The target is a plasmid stabilization system protein from Bacteroidota, or possibly one domain of it. The binder is a nanobody (VHH), and both chains are numbered sequentially rather than by an antibody convention.

Target sequence: MNCLKSQIDQFGMDKKVILSSVATKDLQDSHQWYEDRSEGLGVRFVDVINKTIEFILLNPEGYPEKSPPYREIALEKFPYLIIYEFDKANNIVYILHIFHTKRNPKQKYKRK

Starting nanobody: QWQLVESGGGLVQAGGSLRLSCTASGFTISDSATGWYRQTAGNEREWVAFIIGEDTLQYADSVKGRFTISRDNAKNTVYLQMNSLKPEDTAVYYCATVNSEEGYTLSWGQGTPVTVSS

The two are predicted to dock like this:
């Protein structure tokens, strides 16, 4: 008899966060833009991104699912949204986009 | 290296109170985001509350107004004060903290059982 109990006993498995190539570029571009305006501002932006990722990781299903399967959460103090998807079966958070709120909202879910 | 130990669970009558503790070792808990979760037999673990940074607190709707999360940095401990307890609050309670140094994963404690009798 295979022991399904050992698989079940791994409850609370760690979640993983994966940034898309789009989100990676968004982060790099936004960091550089803020740093060009004021030394250290890009670092503050990245700190808020990290905090927002912590919000998602602690409760990945707790934020609005505006365009299923995609959810969004606003950054504190910066005019950005993180657009993400939670793969519950694999326990993975996919960060799709770090989206400036004054851009065309139809671009939120573009993968290029 | 990172360890979390929950304590404070037990048996309590409905309407009563308990305070759960989550004590960290191997890291400074105030540098991490920490959450409380609970699990009943046959069900998925459910989020209860979290604390991030100095003043960011969130609660599940089922516990708002009854539960309070807090942190004591000097004791490296996060608390869950549970008031007005109901039988449906019966569960094993777990704390977890975000380990951003290992790809944003959660580090879990072993859990503390809470039973609320009617």
């Amino acid at each position: 008899m295979n022991c399904l109990k050992s698989q079940i006993d791994q409850f609370g498995m760690d979640k993983k966060v994966i940034l898309s190539s789009v989100a990676t570029k968004d982060l790099q571009d936004s960091h550089q833009w803020y740093e060009d305006r004021s030394e250290g501002l890009g670092v503050r932006f990245v700190d808020v991104i990290n905090k927002t990722i912590e919000f998602i990781l602690l409760n990945p299903e707790g934020y609005p699912e505006k365009s299923p399967p995609y959810r969004e959460i606003a950054l504190e103090k910066f005019p950005y949204l993180i657009i993400y998807e939670f793969d519950k079966a694999n326990n993975i958070v996919y960060i799709l986009h770090i989206f400036h709120t004054k851009r065309n909202p139809k671009q939120k879910y573009k993968r290029k | 290296q990172w360890q979390l130990v929950e304590s404070g669970g037990g048996l309590v009558q409905a309407g009563g109170s308990l305070r759960l503790s989550c004590t960290a070792s191997g890291f400074t808990i105030s540098d991490s985001a920490t959450g409380w979760y609970r699990q009943t037999a046959g069900n998925e673990r459910e989020w209860v509350a979290f604390i991030i940074g100095e003043d960011t607190l969130q609660y599940a709707d089922s516990v708002k107004g009854r539960f309070t999360i807090s942190r004591d940095n000097a004791k490296n401990t996060v608390y869950l004060q549970m008031n007005s307890l109901k039988p449906e609050d019966t569960a094993v309670y777990y704390c977890a903290t975000v380990n951003s140094e290992e790809g944003y994963t959660l580090s879990w404690g072993q859990g503390t059982p809470v039973t609320v009798s009617s």

The site centres on a target helix that presents hydrophobic I53, F55, L57 and L58 beside polar N50, K51 and E54, with loops on its flanks. All structures and effects described here are computed predictions, plausible but not verified by measurement.

In the starting design, binder residues A33, F50, I52, T56, V98 and Y104 cover this helix. From the framework, Y37 hydrogen-bonds to the backbone of target L58, W47 rests on target N59, and E44 forms a salt bridge with target K88. Each step mutates the baseline, the best design up to that point, and is compared with it.

## Step 1: Q58K and L106E

With Q58K in CDR2 and L106E in CDR3, predicted affinity decreases sharply. In the baseline, binder Q58 only grazes target Y63, and binder L106 lies at the edge of target D14, K15, L57 and L58. The variant has no reliable pose, so its contacts are unknown. Glutamate may be poorly suited to a place beside an aspartate and leucines, but either mutation could be responsible.

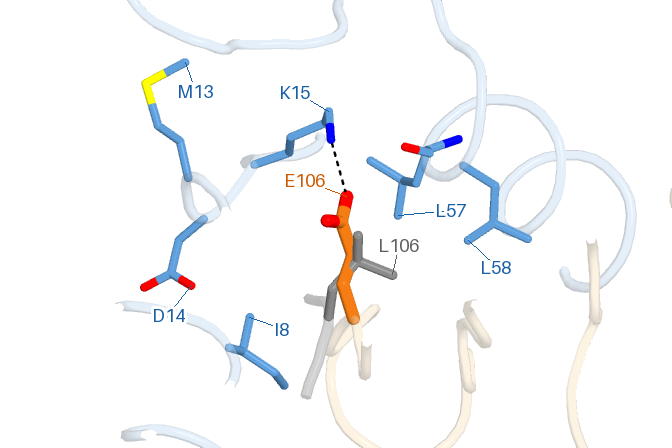
L106E near target D14, K15, L57 and L58, with the old side chain in gray, the new one in orange and target residues in blue. In every panel, a dashed line is a polar contact in that particular model; the text follows the consensus of the predictions, so the two can differ.

## Step 2: Q58K and S100L

Pairing Q58K with S100L in CDR3 makes predicted binding much weaker. Binder S100 has no stable contact to lose and Q58 only a marginal one, yet the variant cannot be placed with confidence. The recurrence of Q58K casts suspicion on the lysine, although it is not tested alone.

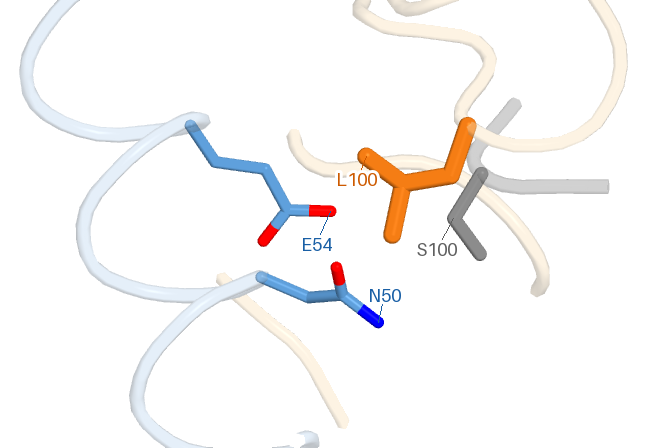
S100L beside target N50 and E54.

## Step 3: F50W and I52K

The CDR2 mutations F50W and I52K give what is expected to be a far weaker binder. Binder F50 and I52 both lie against target F55 and L58, and I52 also reaches target K51 and E54. No dependable pose emerges. Tryptophan may be too bulky here, or the new lysine may be repelled by target K51.

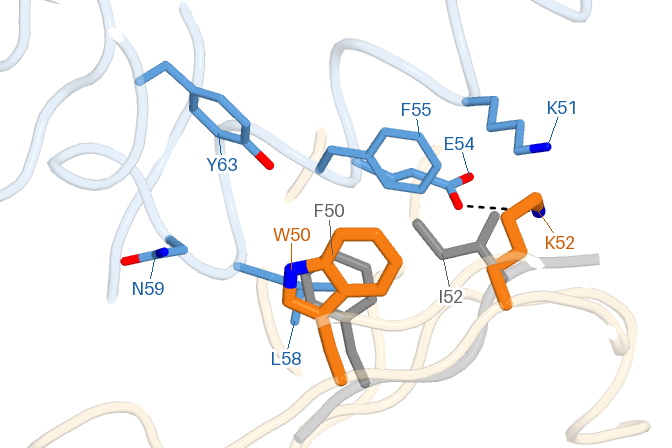
F50W and I52K with target K51, E54, F55 and L58.

## Step 4: Y104F and L106Y

When CDR3 receives Y104F and L106Y, the modelled interface deteriorates severely. Binder Y104 sits against target V17, I53 and L57 and hydrogen-bonds to target N50. Phenylalanine keeps the ring without its hydroxyl, while tyrosine adds bulk at the lightly engaged position 106. The variant's placement is too uncertain to show which change matters.

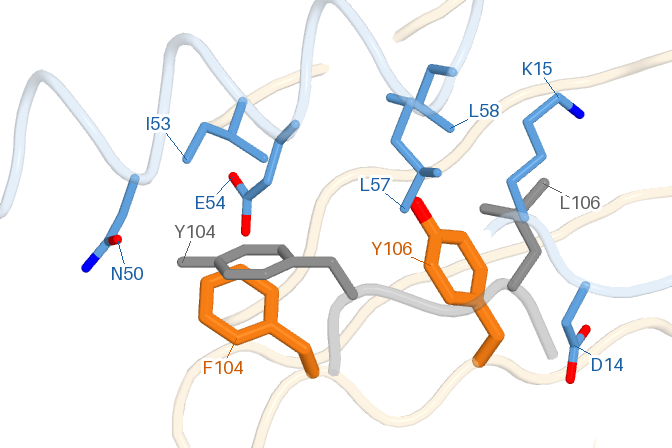
Y104F and L106Y, overlaid on the baseline pose, with target D14, K15, N50, I53 and L57.

## Step 5: T34I and T105R

T34I in CDR1 and T105R in CDR3 together decrease predicted affinity greatly. Binder T34 just brushes target L58, as binder T105 does target K15, and the variant yields no trustworthy complex. Arginine near that lysine could be repulsive, but such faint contacts explain little.

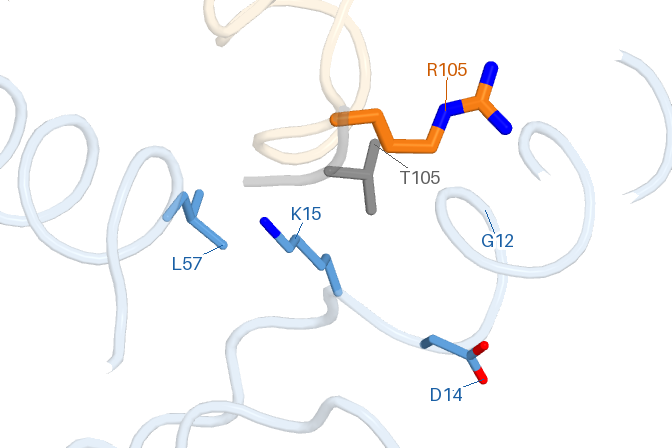
T105R near target G12, D14, K15 and L57.

## Step 6: T56V and L106K

After T56V in CDR2 and L106K in CDR3, predicted binding is far weaker. Binder T56 hydrogen-bonds to target K51 and leans on target K51 and F55. Valine has a similar shape but no hydroxyl, and the variant finds no settled pose. Acidic, aromatic and basic replacements of binder L106 have each accompanied a large loss, suggesting that this leucine matters more than its contacts imply.

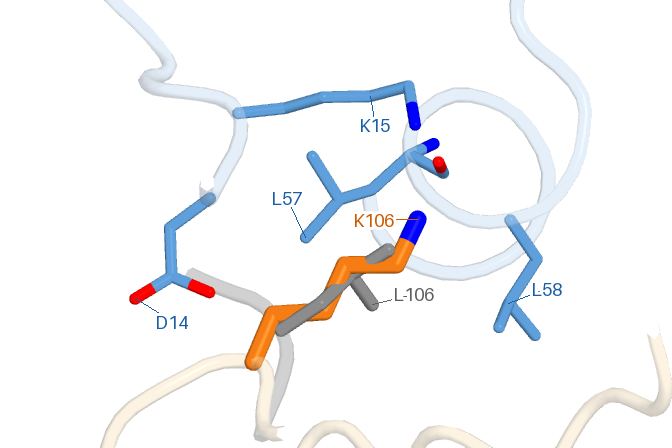
L106K, overlaid on the baseline pose, with target D14, K15, L57 and L58.

## Step 7: T105R and L106E

Combining T105R with L106E produces a steep decrease in predicted affinity. These adjacent CDR3 positions, both in slight contact with target K15, become charged, and the binding geometry is left undefined. Neither mutation fares better with its new partner, and the starting design remains the baseline.

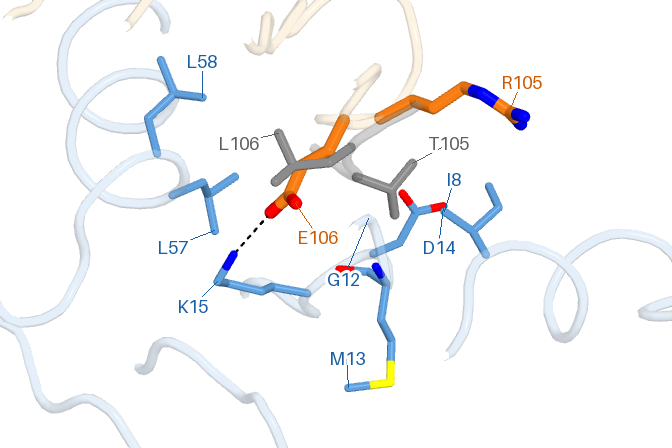
T105R and L106E among target G12, D14, K15, L57 and L58.

## Step 8: I52S and E54D

With I52S and E54D in CDR2, predicted affinity increases sharply. Binder I52 spans target K51, E54, F55 and L58, whereas the smaller serine retains only F55 in this model. Binder E54 has no persistent contact, but the shorter D54 lies against target K51 and forms a salt bridge with it, despite the like charge of target E76 nearby.

The new charge pair plausibly outweighs the lost hydrophobic packing, and serine may leave room for it to form. The individual contributions are not separated, and both mutations enter the baseline.

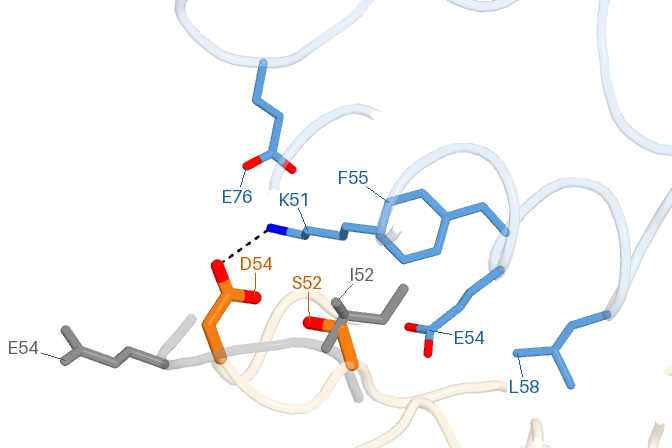
I52S and E54D with target K51, E54, F55, L58 and E76.

## Step 9: A33H and T56H

Introducing A33H in CDR1 and T56H in CDR2 makes predicted binding weaker. Binder A33 touches target E54, while H33 hydrogen-bonds to it and extends to target F55 and L58. Binder H56 stays on target F55 but lacks the threonine's hydrogen bonds to target K51 and E76. The pose also shifts, and binder D54 no longer packs against target K51. Disturbing this polar cluster appears to cost more than H33 adds, and the baseline is unchanged.

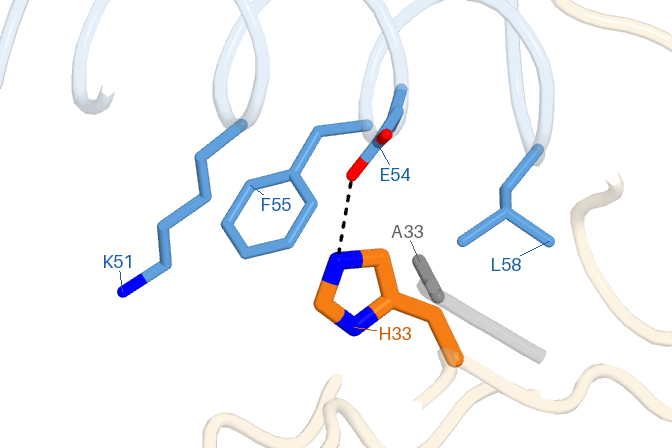
A33H beside target K51, E54, F55 and L58.

## Step 10: S100L and Y104G

The variant carrying S100L and Y104G in CDR3 is expected to be a stronger binder. Unlike the unengaged serine, binder L100 settles against target N50 and E54, and its backbone hydrogen-bonds to target S6. Binder position 104 gives up its packing on target V17, N50 and I53 and its hydrogen bond to N50, and the glycine merely skims target K16, V17 and L57. Next to it, binder G103 gains backbone-to-backbone hydrogen bonds with target K16 and V17. Binder E44 also comes near target E61, a possible electrostatic cost.

Removing the ring may let the backbones approach while leucine takes over the contact with target N50. S100L also featured in step 2, so that loss probably reflects Q58K or the different background. S100L and Y104G are both carried forward.

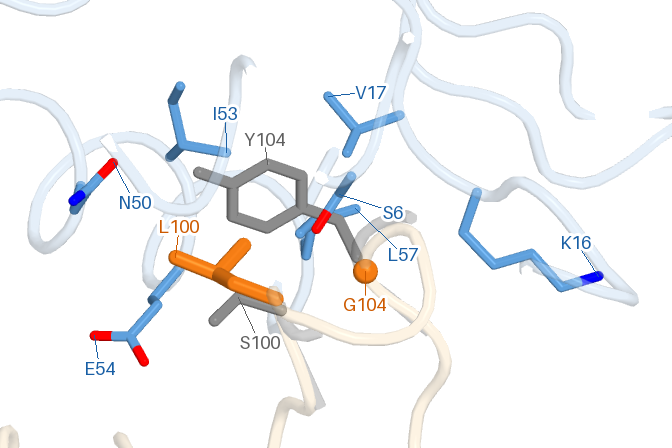
S100L and Y104G, with the previous binder overlaid on the new pose, near target S6, K16, V17, N50 and E54.

## Step 11: V98K and E101S

V98K and E101S, both in CDR3, cause the modelled interface to deteriorate badly. Binder V98 nestles against target E54, L57 and L58, whereas binder E101 scarcely reaches target N2 and S6. No credible pose is obtained. Placing a long, charged side chain against the leucines is a likely cause, though E101S may contribute.

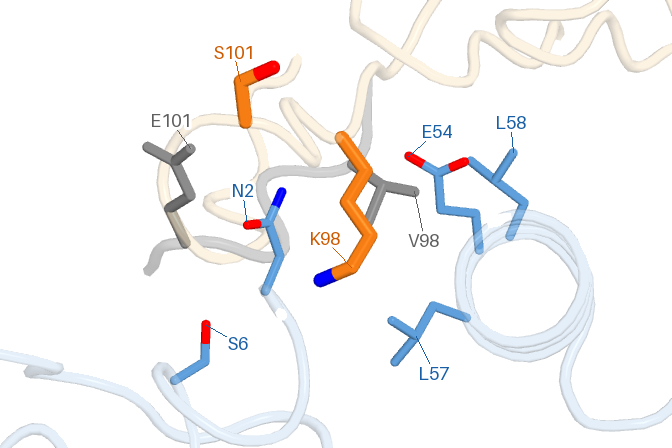
V98K and E101S, overlaid on the baseline pose, with target N2, S6, E54, L57 and L58.

## Step 12: S32G and F50Y

On adding S32G in CDR1 and F50Y in CDR2, predicted affinity decreases. Binder position 32 still only grazes target E54, and Y50 covers target F55 and L58 as phenylalanine does. The differences lie elsewhere: binder L100 gains contact with target I53, but backbone hydrogen bonds are lost from binder A33 to target E54 and from binder G103 to target V17. Glycine may loosen CDR1, or the added hydroxyl may disturb the fit. Neither mutation is kept.

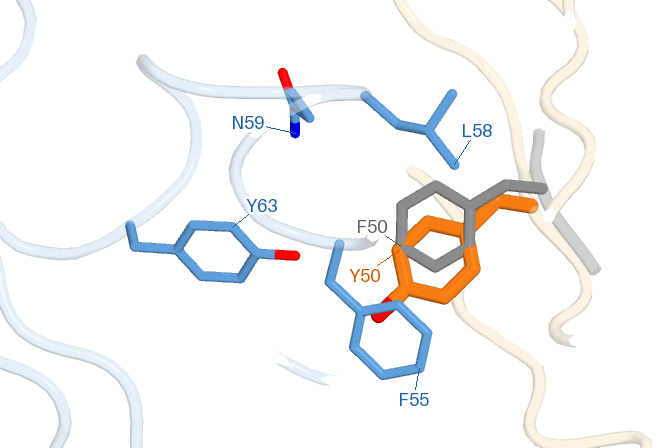
F50Y with target F55, L58, N59 and Y63.

## Step 13: F50E and V98N

F50E in CDR2 with V98N in CDR3 leaves predicted binding much weaker. The original side chains together cover target F55, L57 and L58, and the variant cannot be positioned reliably. Charged and polar replacements are presumably poor partners for this hydrophobic patch, in line with the result for V98K.

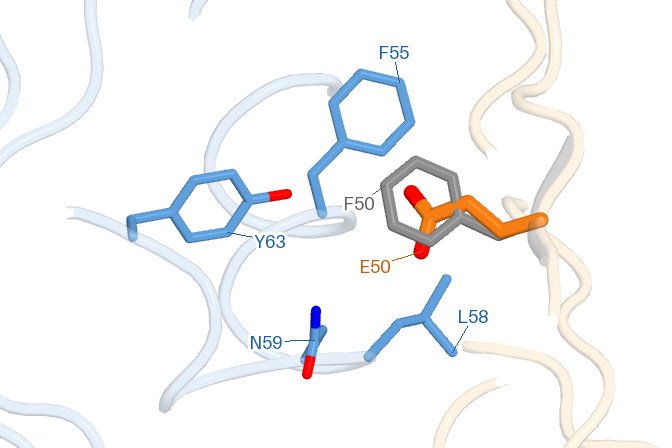
F50E, overlaid on the baseline pose, with target F55, L58, N59 and Y63.

## Step 14: S32F and D54L

S32F in CDR1 and D54L in CDR2 bring a large decrease in predicted affinity. Binder F32 makes only glancing contact with target K51 and E54. Binder L54 still lies against target K51 but cannot form the salt bridge. Binder T56 switches its hydrogen bond from target K51 to target E76, while the backbone of binder D31 gains one to K51. Since removing the like charge near E76 brings no net benefit, the salt bridge seems valuable, although S32F may share in the loss.

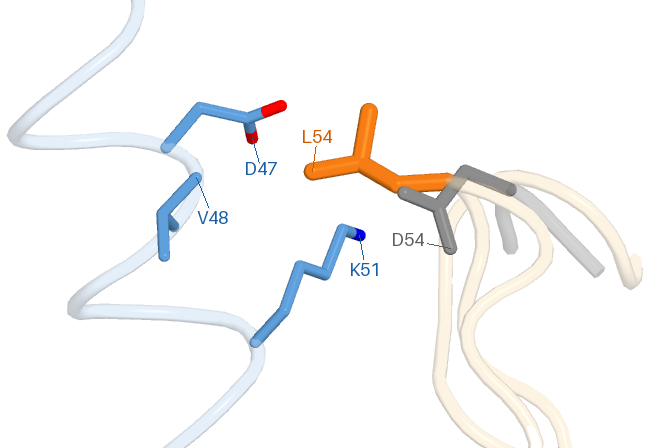
D54L near target D47, V48 and K51.

## Step 15: S32Y and L100Y

A design with S32Y in CDR1 and L100Y in CDR3 is expected to be a much weaker binder. In the baseline, binder S32 hardly meets target E54, while binder L100 engages target S6, N50 and E54. The variant has no well-defined pose. An aromatic ring at either position may crowd the target helix.

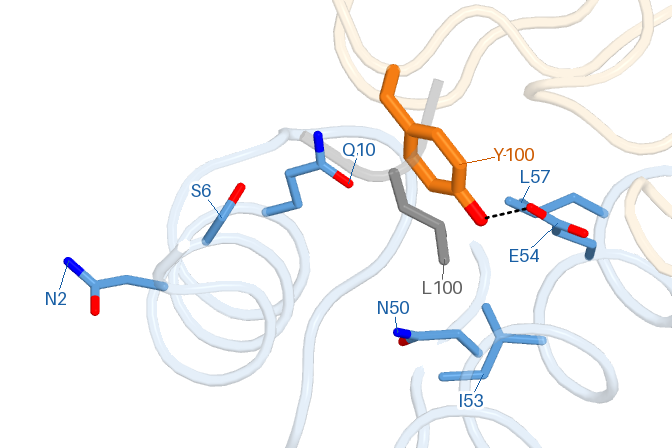
L100Y among target S6, Q10, N50, I53 and E54.

## Step 16: L100V and E101L

Following L100V and E101L in CDR3, the modelled interface deteriorates greatly. Valine is shorter than leucine and branches closer to the backbone, so it may fail to reach target N50 and E54. E101L removes a charge at the fringe of target N2 and S6. Without a reliable pose, the cause remains open, and the baseline stands.

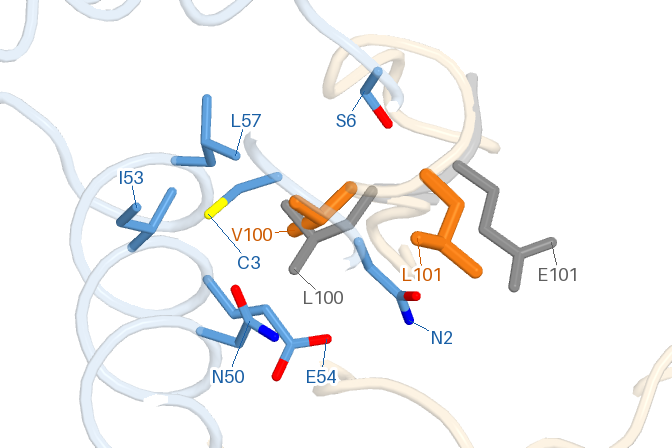
L100V and E101L, overlaid on the baseline pose, with target N2, S6, N50 and E54.

## Final design and target preferences

The best design is that of step 10, carrying I52S, E54D, S100L and Y104G. Its predicted binding is far stronger than that of the starting nanobody, and its interface is modelled with moderate confidence.

Final nanobody: QWQLVESGGGLVQAGGSLRLSCTASGFTISDSATGWYRQTAGNEREWVAFISGDDTLQYADSVKGRFTISRDNAKNTVYLQMNSLKPEDTAVYYCATVNLEEGGTLSWGQGTPVTVSS

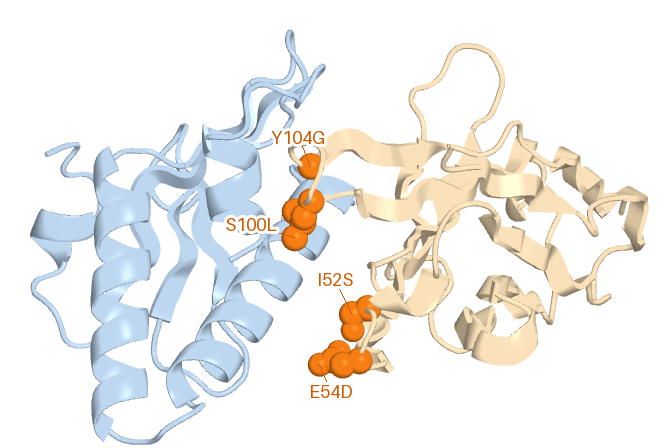
The whole final complex, with the target in pale blue, the binder in pale orange and side chains that differ from the start as orange spheres.

The predictions favor a hydrophobic centre, with binder F50 and V98 covering target F55, L57 and L58, and a small A33 against target E54. Beside it, they favor short polar or acidic side chains around target K51, supplied by binder S52, D54 and T56. In CDR3, they favor leucine at position 100 against target N50 and E54, together with glycine at 104, an arrangement in which binder G103 pairs with the backbone of target K16 and V17. Framework Y37, E44 and W47 retain their contacts with target L58, K88 and N59, respectively.

Because all mutations come in pairs, the cautions are tentative. On the binder, the predictions disfavor charged or polar replacements at 50 and 98, larger rings at 50, aromatic residues at 32 and 100, and loss of the carboxylate at 54 or the hydroxyl at 56. They also argue against added positive charge at 52, 58 or 105, and against replacing L106 with a charged or aromatic residue.